Mutating a nanobody against Halioglobus valyl-tRNA synthetase

The target, valyl-tRNA synthetase from Halioglobus (possibly a single domain of it): MARRDALWDIDRLFIMEEKMRYSPIVLALFAIASQAQDAPIDRNSYCSNIANFAERAMQNRQAGLPPGSQINNIRLYFTTDAEREAANALVESAWKKKQASTPRRQQIQTNRFRDNAEEYCLKGKIFP

The starting nanobody: QVQLQESGGGLVQPGGSLRLSCAASGDSYIFFQWGWYRQAPGHQRELVAVKDNGGKTTYTESVKGRFTISRDNARKMVYLQMNSLKPEDTAVYYCNAKAFSLGDVSPEDYDYWGQGTQVTVSS

Computed backbone of the complex, before any changes:
């Protein structure tokens, strides 16, 4: 995920050594830009990230790794107690699922878990 | 399957307090709503308190300010703290939890109920 550093770009806007004459249109564009600075992440993008987290959790479960393999991922992706609680519940759910006997079945379980996590996130039933 | 077991009921004098507990055991499900309901003789079961994943709580009007629902996710426990109890609070109290399993082919919402615990507020 690319980090947005748009704020430093605003500072560079003003380095143009004052040779510009500001028109009413330019001033209006500045006002519009500053008002649209912080759009909240939409639910679809949020739940897509949750689906990716669920996919990795089930991949690790199906590969036979212990549930502790997710501790660092939980800490990296989630900062609130509510999110970490939801992430722990999701990991617990993944490790209660039986490890499938073949790589193809393992992939099917992984895809299913990912898709179900996204669906329930979109329904507002997991993750705040 | 999830099993819910209530405890903490009993006989108490008006104005007293009780704390109900509900333990969840069994398969690992993701819970998204927890609740307490009650049923007095001759009445239908009614909502007492509900808590969702976002931490939002809802109480029936007659218990607001007196009852508090809480949970301990590490212990898989849900509680109902009941203060300033009145004879009208006499009922069987039921723990309810709503859950789903992400590992199913087509996951569905599941609704689990405990067997109930008696609360009696004697006059």
């Amino acid at each position: 995920m690319a980090r947005r550093d748009a704020l430093w770009d605003i500072d560079r806007l003003f380095i143009m050594e004052e040779k510009m004459r500001y028109s009413p249109i330019v001033l209006a564009l500045f006002a519009i830009a500053s008002q649209a600075q912080d759009a909240p992440i939409d639910r679809n993008s949020y739940c897509s990230n949750i689906a990716n987290f669920a996919e990795r959790a089930m991949q690790n479960r199906q590969a036979g790794l212990p549930p502790g393999s997710q501790i660092n991922n939980i800490r990296l992706y989630f900062t609130t107690d509510a999110e970490r609680e939801a992430a722990n519940a999701l990991v617990e759910s993944a490790w209660k699922k039986k490890q499938a006997s073949t790589p193809r079945r393992q992939q099917i379980q992984t895809n299913r878990f990912r898709d179900n996590a996204e669906e329930y996130c979109l329904k507002g039933k997991i993750f705040p | 399957q999830v099993q819910l077991q209530e405890s903490g009921g009993g006989l108490v004098q008006p104005g007293g307090s009780l704390r109900l507990s509900c333990a969840a055991s069994g398969d690992s499900y993701i819970f998204f709503q927890w609740g307490w309901y009650r049923q007095a003789p001759g009445h239908q079961r009614e909502l007492v308190a509900v808590k969702d994943n976002g931490g939002k709580t809802t109480y029936t009007e007659s218990v607001k300010g007196r009852f508090t629902i809480s949970r301990d996710n590490a212990r898989k426990m849900v509680y109902l703290q009941m203060n300033s109890l009145k004879p009208e609070d006499t009922a069987v109290y039921y723990c309810n939890a709503k859950a789903f399993s992400l590992g199913d082919v087509s996951p569905e919402d599941y609704d689990y109920w405990g067997q109930g615990t008696q609360v009696t507020v004697s006059s």

The site was a mostly helical surface running from target Ala82 to Tyr120, together with the loop from Gly124 to Pro128. It offered nonpolar side chains such as Leu90, Phe113 and Tyr120, and charged ones such as Glu85, Glu92, Lys96, Lys97 and Lys125. All three binder CDRs and part of the framework reached it. Residues are numbered sequentially along each chain, not by an antibody scheme.

All structures and binding effects here were computed, not measured. Each design was built on and compared with the current lead, initially the starting nanobody.

Design 1. Leu102 to Val, Asp104 to Thr and Val105 to Ile, all in CDR3, were together expected to reduce affinity. No reliable pose emerged. Leu102 had rested against target Leu90, Phe113, Asn116 and Ala117, Asp104 had made a backbone hydrogen bond to target Asn116, and Val105 had touched target Arg112. A shorter valine at 102 may have underfilled its patch, but no mutation was tested alone.

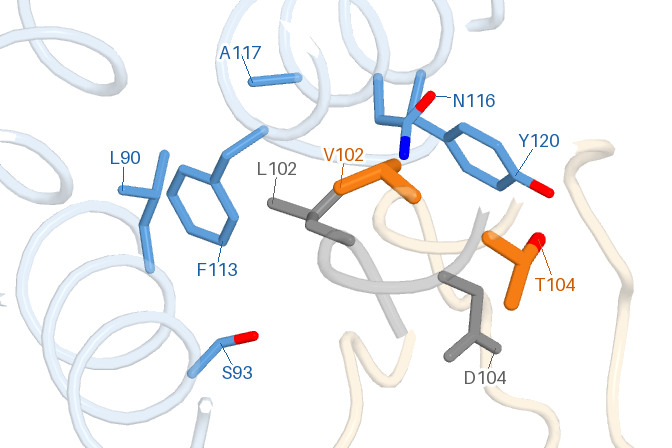
Leu102 to Val and Asp104 to Thr, overlaid on the earlier pose near target Leu90, Phe113 and Asn116, with old side chains gray, new ones orange and target residues blue. In every panel, a dashed line is a polar contact in that particular model; some don't hold up in repeat predictions, and the text doesn't count them.

Design 2. Phe100 to Val in CDR3 was expected to enhance affinity greatly, and became the current lead. The phenylalanine had contacted target Tyr120, Lys125 and Ile126, whereas valine kept only Tyr120. Binder Pro107 lost a backbone hydrogen bond, but Ser28 gained one to target Ser93, Ile30 reached target Leu90, and Asn53 bonded to the target's Ile126 backbone. The smaller side chain probably let the other loops settle more closely.

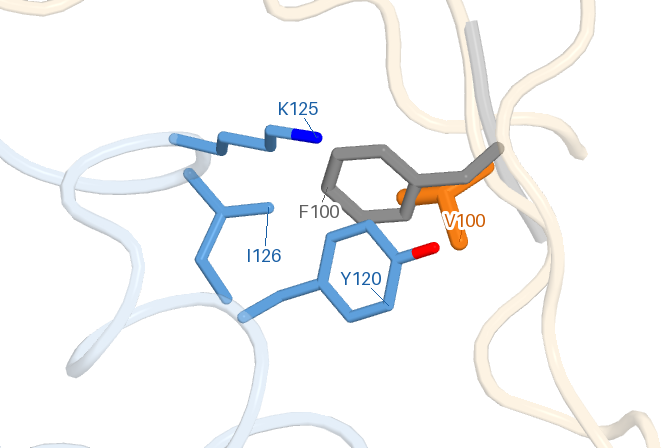
Phe100 to Val beside target Tyr120, Lys125 and Ile126.

Design 3. Gly26 to Val in CDR1 was expected to reduce affinity sharply. Glycine had grazed target Lys96, and valine found no stable partner. Despite some new contacts elsewhere, binder Ser28 lost its bond to target Ser93, and Asn53 traded its bonds to the target's Lys125 and Ile126 backbone for one to Gly124. In this setting, valine seems to have shifted how the binder sat.

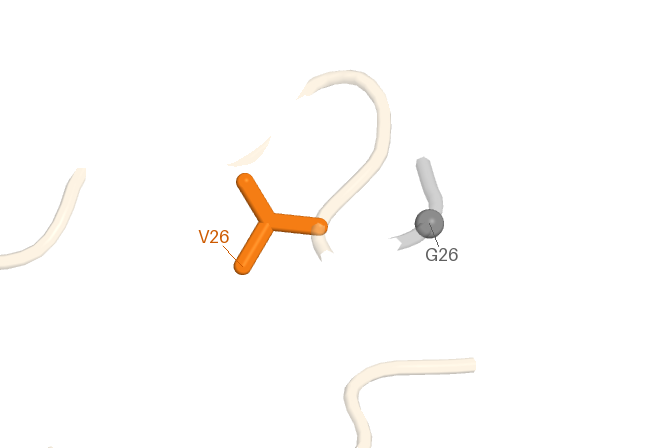
Gly26 to Val, with no target residue near enough to draw.

Design 4. With Asp109 to Leu in CDR3, a large reduction in affinity was expected. The aspartate had hydrogen-bonded to target Tyr120 through both backbone and side chain, and formed a salt bridge with target Lys125. Leucine is similar in shape but has neither charge nor a polar side chain, which probably explains why the complex could no longer be modelled with confidence.

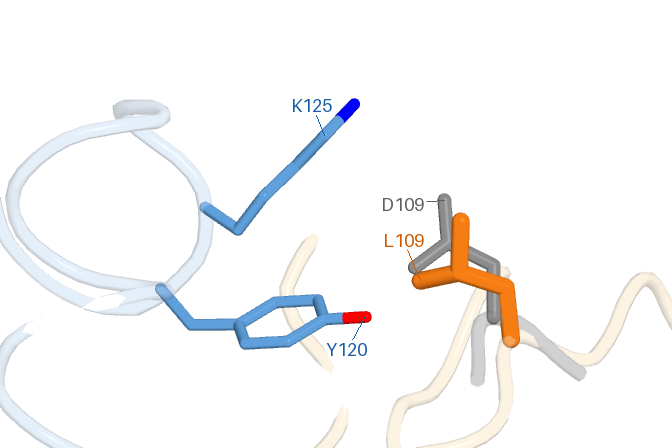
Asp109 to Leu near target Tyr120 and Lys125.

Design 5. Phe32 to Leu in CDR1, with Gly103 to Phe and Pro107 to Gly in CDR3, was expected to reduce affinity markedly. The pose became uncertain. Phe32 had lain against target Lys125, Pro107 against target Asn116 and Tyr120, and Gly103 close to target Lys97, Gln109 and Phe113. Crowding at 103, lost packing or a looser CDR3 could each have contributed.

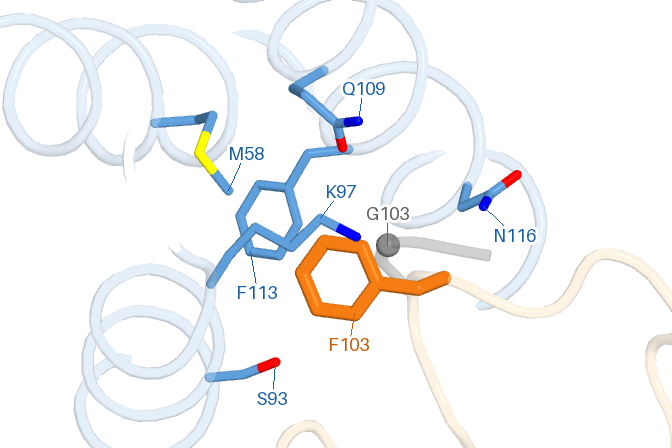
Gly103 to Phe among target Lys97, Gln109, Phe113 and Asn116.

Design 6. The combination of Phe32 to Ile, Val100 to Ile, Pro107 to Tyr and Asp109 to Asn was expected to reduce affinity greatly. All four original residues had touched target Tyr120 or Lys125, and no dependable pose survived their replacement. Asparagine cannot form the aspartate's salt bridge, though that was only one possible cause.

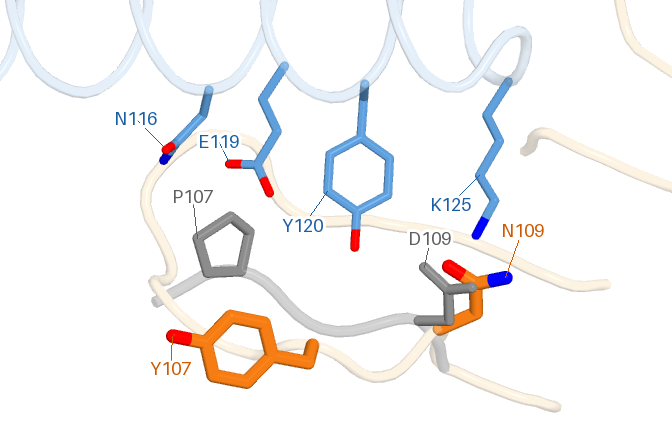
Pro107 to Tyr and Asp109 to Asn, overlaid on the earlier pose near target Asn116, Tyr120 and Lys125.

Design 7. Asn53 to Val in CDR2, plus Val100 to Thr, Asp104 to Pro and Pro107 to Asp, was expected to reduce affinity steeply. The binder could not be placed reliably. Valine lacks the amide with which Asn53 had bonded to the target's Lys125 and Ile126 backbone. The other mutations altered residues touching target Asn116 and Tyr120, so the causes could not be separated.

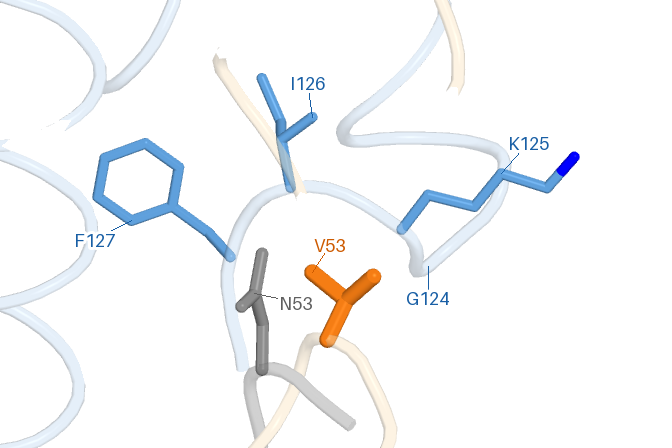
Asn53 to Val, overlaid on the earlier pose beside target Gly124 to Phe127.

Design 8. Val105 to Pro was expected to leave affinity about unchanged, and the current lead stayed. Proline packed against target Arg112, which valine had only brushed, and binder Ile30 picked up target Ala89. CDR3 apparently tolerated a rigid ring here without clear benefit.

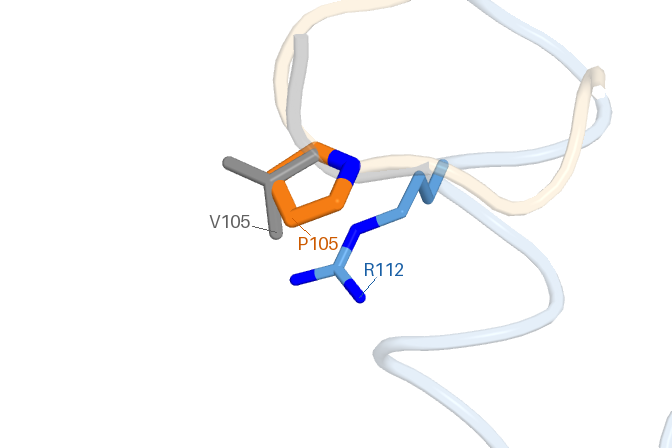
Val105 to Pro next to target Arg112.

Design 9. Phe32 to Thr was expected to reduce affinity substantially. Threonine still touched target Lys125, but hydrogen bonds disappeared between binder Ser28 and target Ser93, Asn53 and target Ile126, and the Asp109 backbone and target Tyr120. An aromatic ring offers a broad face to a lysine's long chain, and may also have braced the neighbouring loops.

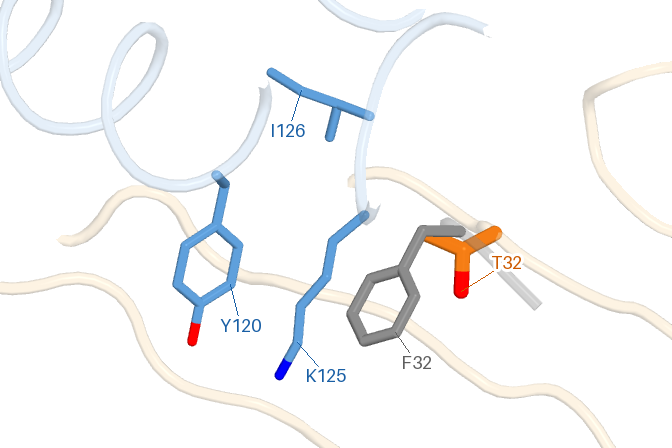
Phe32 to Thr near target Tyr120, Lys125 and Ile126.

Design 10. For Asn53 to His, the expectation was a large reduction in affinity. Histidine packed along target Lys125, Ile126 and Phe127 and bonded to the Gly124 backbone, giving up asparagine's bonds to the Lys125 and Ile126 backbone. The backbone bond to target Tyr120 also passed from binder Asp109 to Pro107 and Glu108. The small amide probably matched this loop better than the ring did.

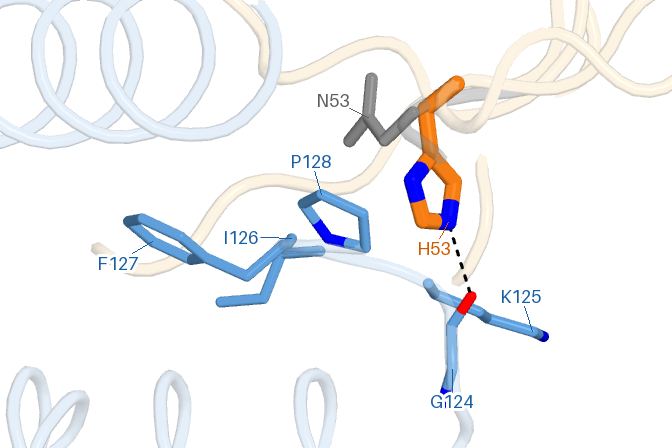
Asn53 to His along target Gly124 to Pro128.

Design 11. Gly54 to Asn in CDR2, with Ser101 to Asp, Val105 to Pro and Glu108 to Arg in CDR3, was expected to enhance affinity. All four were carried into the current lead. Asp101 formed a salt bridge with target Lys97, where serine had had no steady partner. Asn54 and Pro105 turned glancing contacts with target Pro128 and Arg112 into packing, while Arg108, like the glutamate, only skimmed target Tyr120. The new charge pair was a plausible contributor, but only Pro105 had been tested alone, with no clear effect.

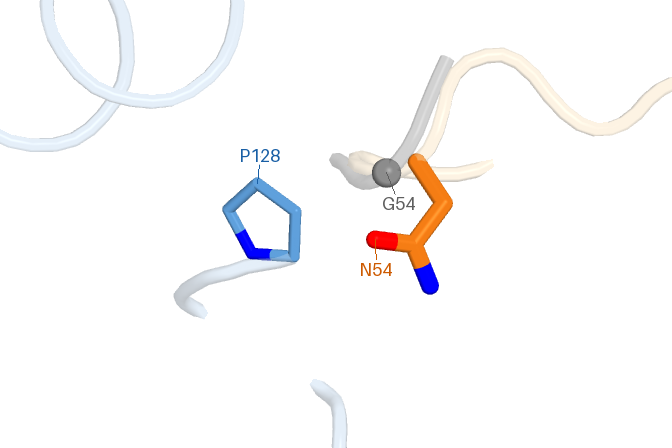
Gly54 to Asn beside target Pro128.

Design 12. Ser28 to Glu, Val100 to Leu and Gly103 to Glu were jointly expected to reduce affinity. Glu28 exchanged packing on target Lys96 for a backbone bond to Lys97. Leu100 added target Ile126, and Glu103 pressed against target Lys97, Gln109 and Phe113. Meanwhile binder Ile30 left target Leu90, Pro107 left target Asn116, and Asp109 lost its backbone bond to target Tyr120. The added bulk may have displaced these contacts.

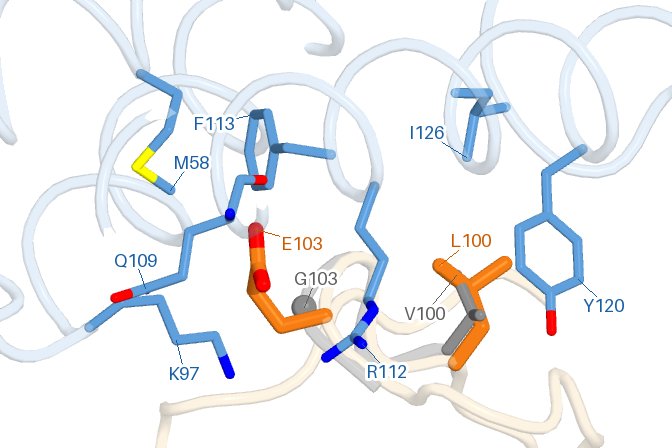
Gly103 to Glu and Val100 to Leu near target Lys97, Phe113, Tyr120 and Ile126.

Design 13. Trp34 to Met, Pro107 to Gly and Asp109 to Glu made a design expected to reduce affinity. Neither residue at 34 held a target contact. Gly107 gained a backbone bond to target Tyr120 but lost proline's packing. Glu109 kept the salt bridge with target Lys125, yet made neither of aspartate's hydrogen bonds to Tyr120. Keeping that charge was not enough in this combination.

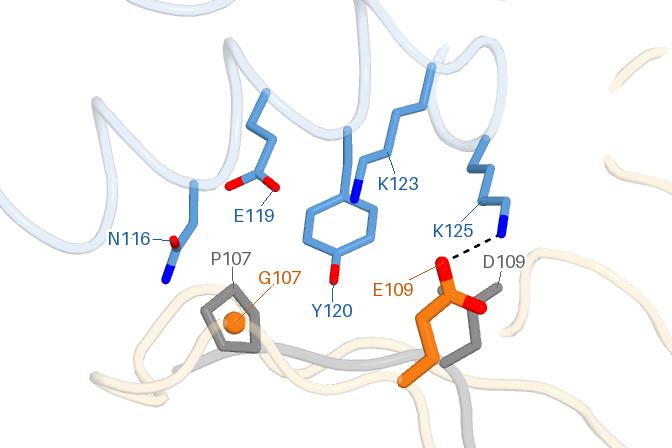
Asp109 to Glu and Pro107 to Gly near target Asn116, Tyr120 and Lys125.

Design 14. Gly103 to Lys, Pro107 to Ala and Asp109 to Asn were expected to reduce affinity severely. No trustworthy pose was found. Lysine would have brought bulk and positive charge close to target Lys97 and Arg112, alanine offered less surface to target Asn116 and Tyr120, and asparagine could not pair its charge with target Lys125. Any of these might have mattered.

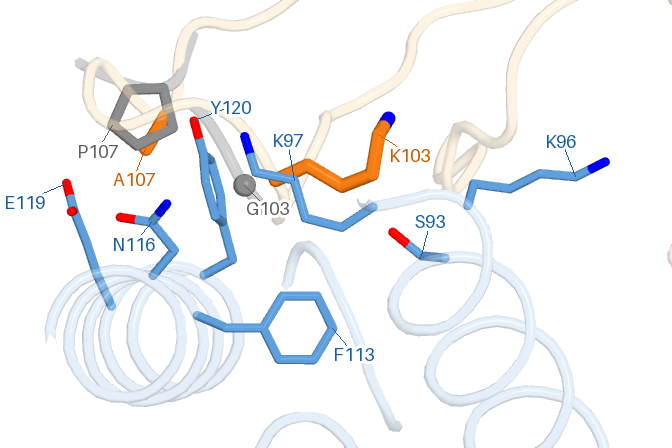
Gly103 to Lys and Pro107 to Ala near target Lys97, Phe113, Asn116 and Tyr120.

Design 15. Val100 to Phe, restoring the original residue, was expected to reduce affinity. The ring regained target Lys125 and Ile126, but the same contacts of binder Ile30, Pro107 and Asp109 were lost as in design 12. Together with design 2, this suggested that bulk at 100 bought local contacts at the expense of the wider fit.

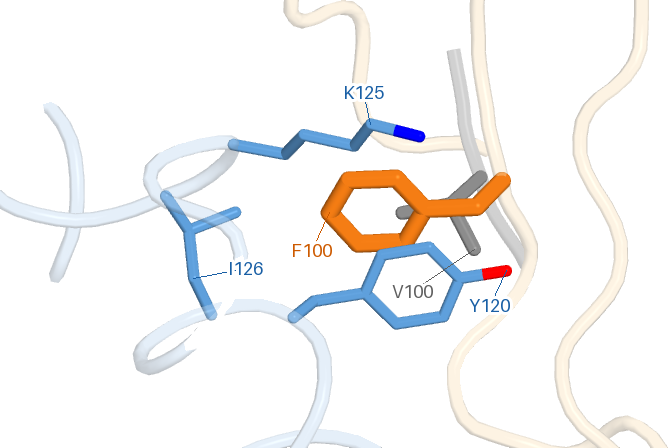
Val100 to Phe beside target Tyr120, Lys125 and Ile126.

Design 16. Pro107 to Asn was expected to reduce affinity. Asparagine replaced packing on target Asn116 and Tyr120 with hydrogen bonds to Glu119 and Tyr120, while binder Asp109 lost both of its bonds to that tyrosine. Proline's rigid ring probably helped hold Asp109 in position.

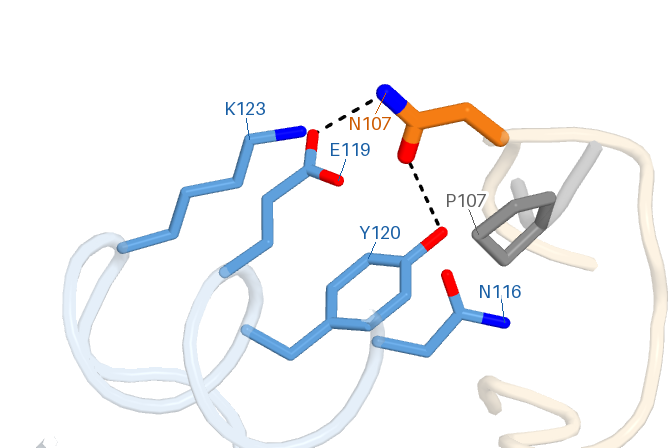
Pro107 to Asn near target Asn116, Glu119 and Tyr120.

Design 17. Gly26 to Val, Phe31 to Ile and Gln33 to Ser, all in CDR1, were expected to enhance affinity, and the design became the current lead. None of these positions had held a steady target contact, and 31 and 33 still did not. Val26 now made a backbone bond to target Lys96, while binder Ser28 reached target Lys97 and Leu102 reached target Tyr120. CDR1 may have been reshaped. The contrast with design 3 suggested that Val26 depended on its companions or on the mutations from design 11.

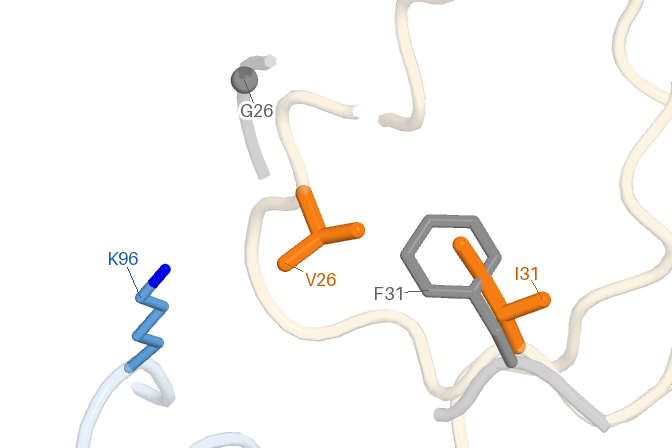
Gly26 to Val and Phe31 to Ile near target Lys96, with the old binder overlaid on the new pose.

Design 18. With Asp27 to Glu in CDR1, affinity was expected to stay much the same, and the mutation was not kept. Both acids only grazed target Lys96, so the extra length apparently added little. Binder Val26 lost its backbone bond to that lysine without an evident penalty.

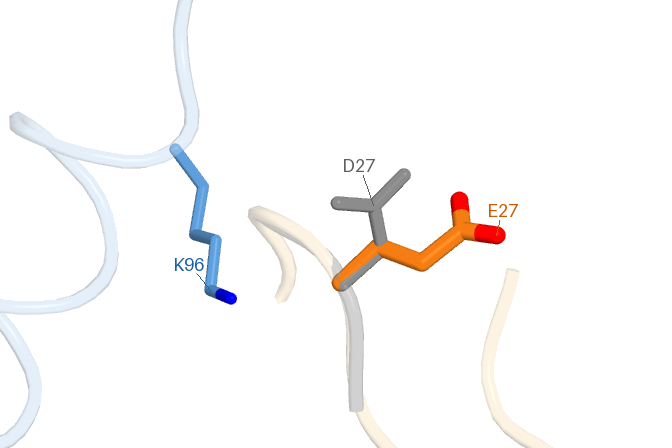
Asp27 to Glu near target Lys96.

Design 17 was the best overall, with a confidently modelled interface and an expected affinity far above the start. It carried Phe100 to Val from design 2, the four mutations of design 11 and its own three in CDR1.

The final nanobody: QVQLQESGGGLVQPGGSLRLSCAASVDSYIIFSWGWYRQAPGHQRELVAVKDNNGKTTYTESVKGRFTISRDNARKMVYLQMNSLKPEDTAVYYCNAKAVDLGDPSPRDYDYWGQGTQVTVSS

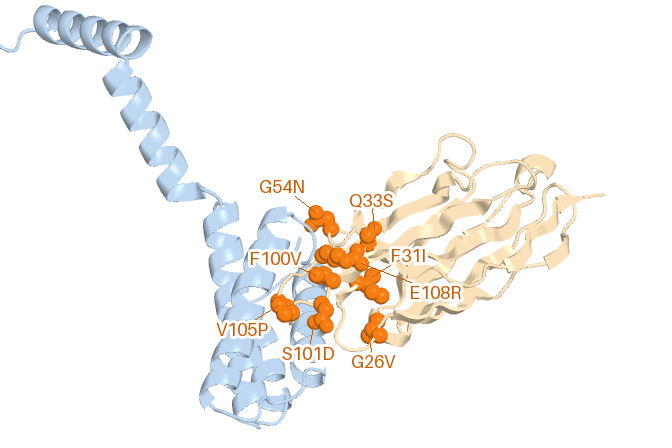
The final complex, with the target pale blue, the binder pale orange and side chains that differ from the start as orange spheres.

The predictions favored a precise fit around target Tyr120 and Lys125. On the binder, this meant a compact valine at 100, a rigid proline at 107, an aspartate at 109 to engage both target residues, and an aromatic ring at 32 against the lysine. Asn53 supplied a small amide for the target's loop backbone.

Along the helices, the favored design placed nonpolar Ile30 against target Ala89 and Leu90, and Leu102 against target Phe113 and Ala117, with glycine at 103. Its charges were complementary, with Asp101 facing target Lys97, and framework Arg71 and Lys76, which were never varied, facing target Glu85 and Glu92. The mutations at 26, 31, 33, 54, 101 and 108 were favored only within groups.

The predictions argued against phenylalanine at 100, threonine at 32, histidine at 53, asparagine at 107 and leucine at 109. Larger residues at 103 also fared poorly, though always alongside other mutations. Extra contacts at a mutated position were often disfavored when they came at the cost of the packing and hydrogen bonds already in place.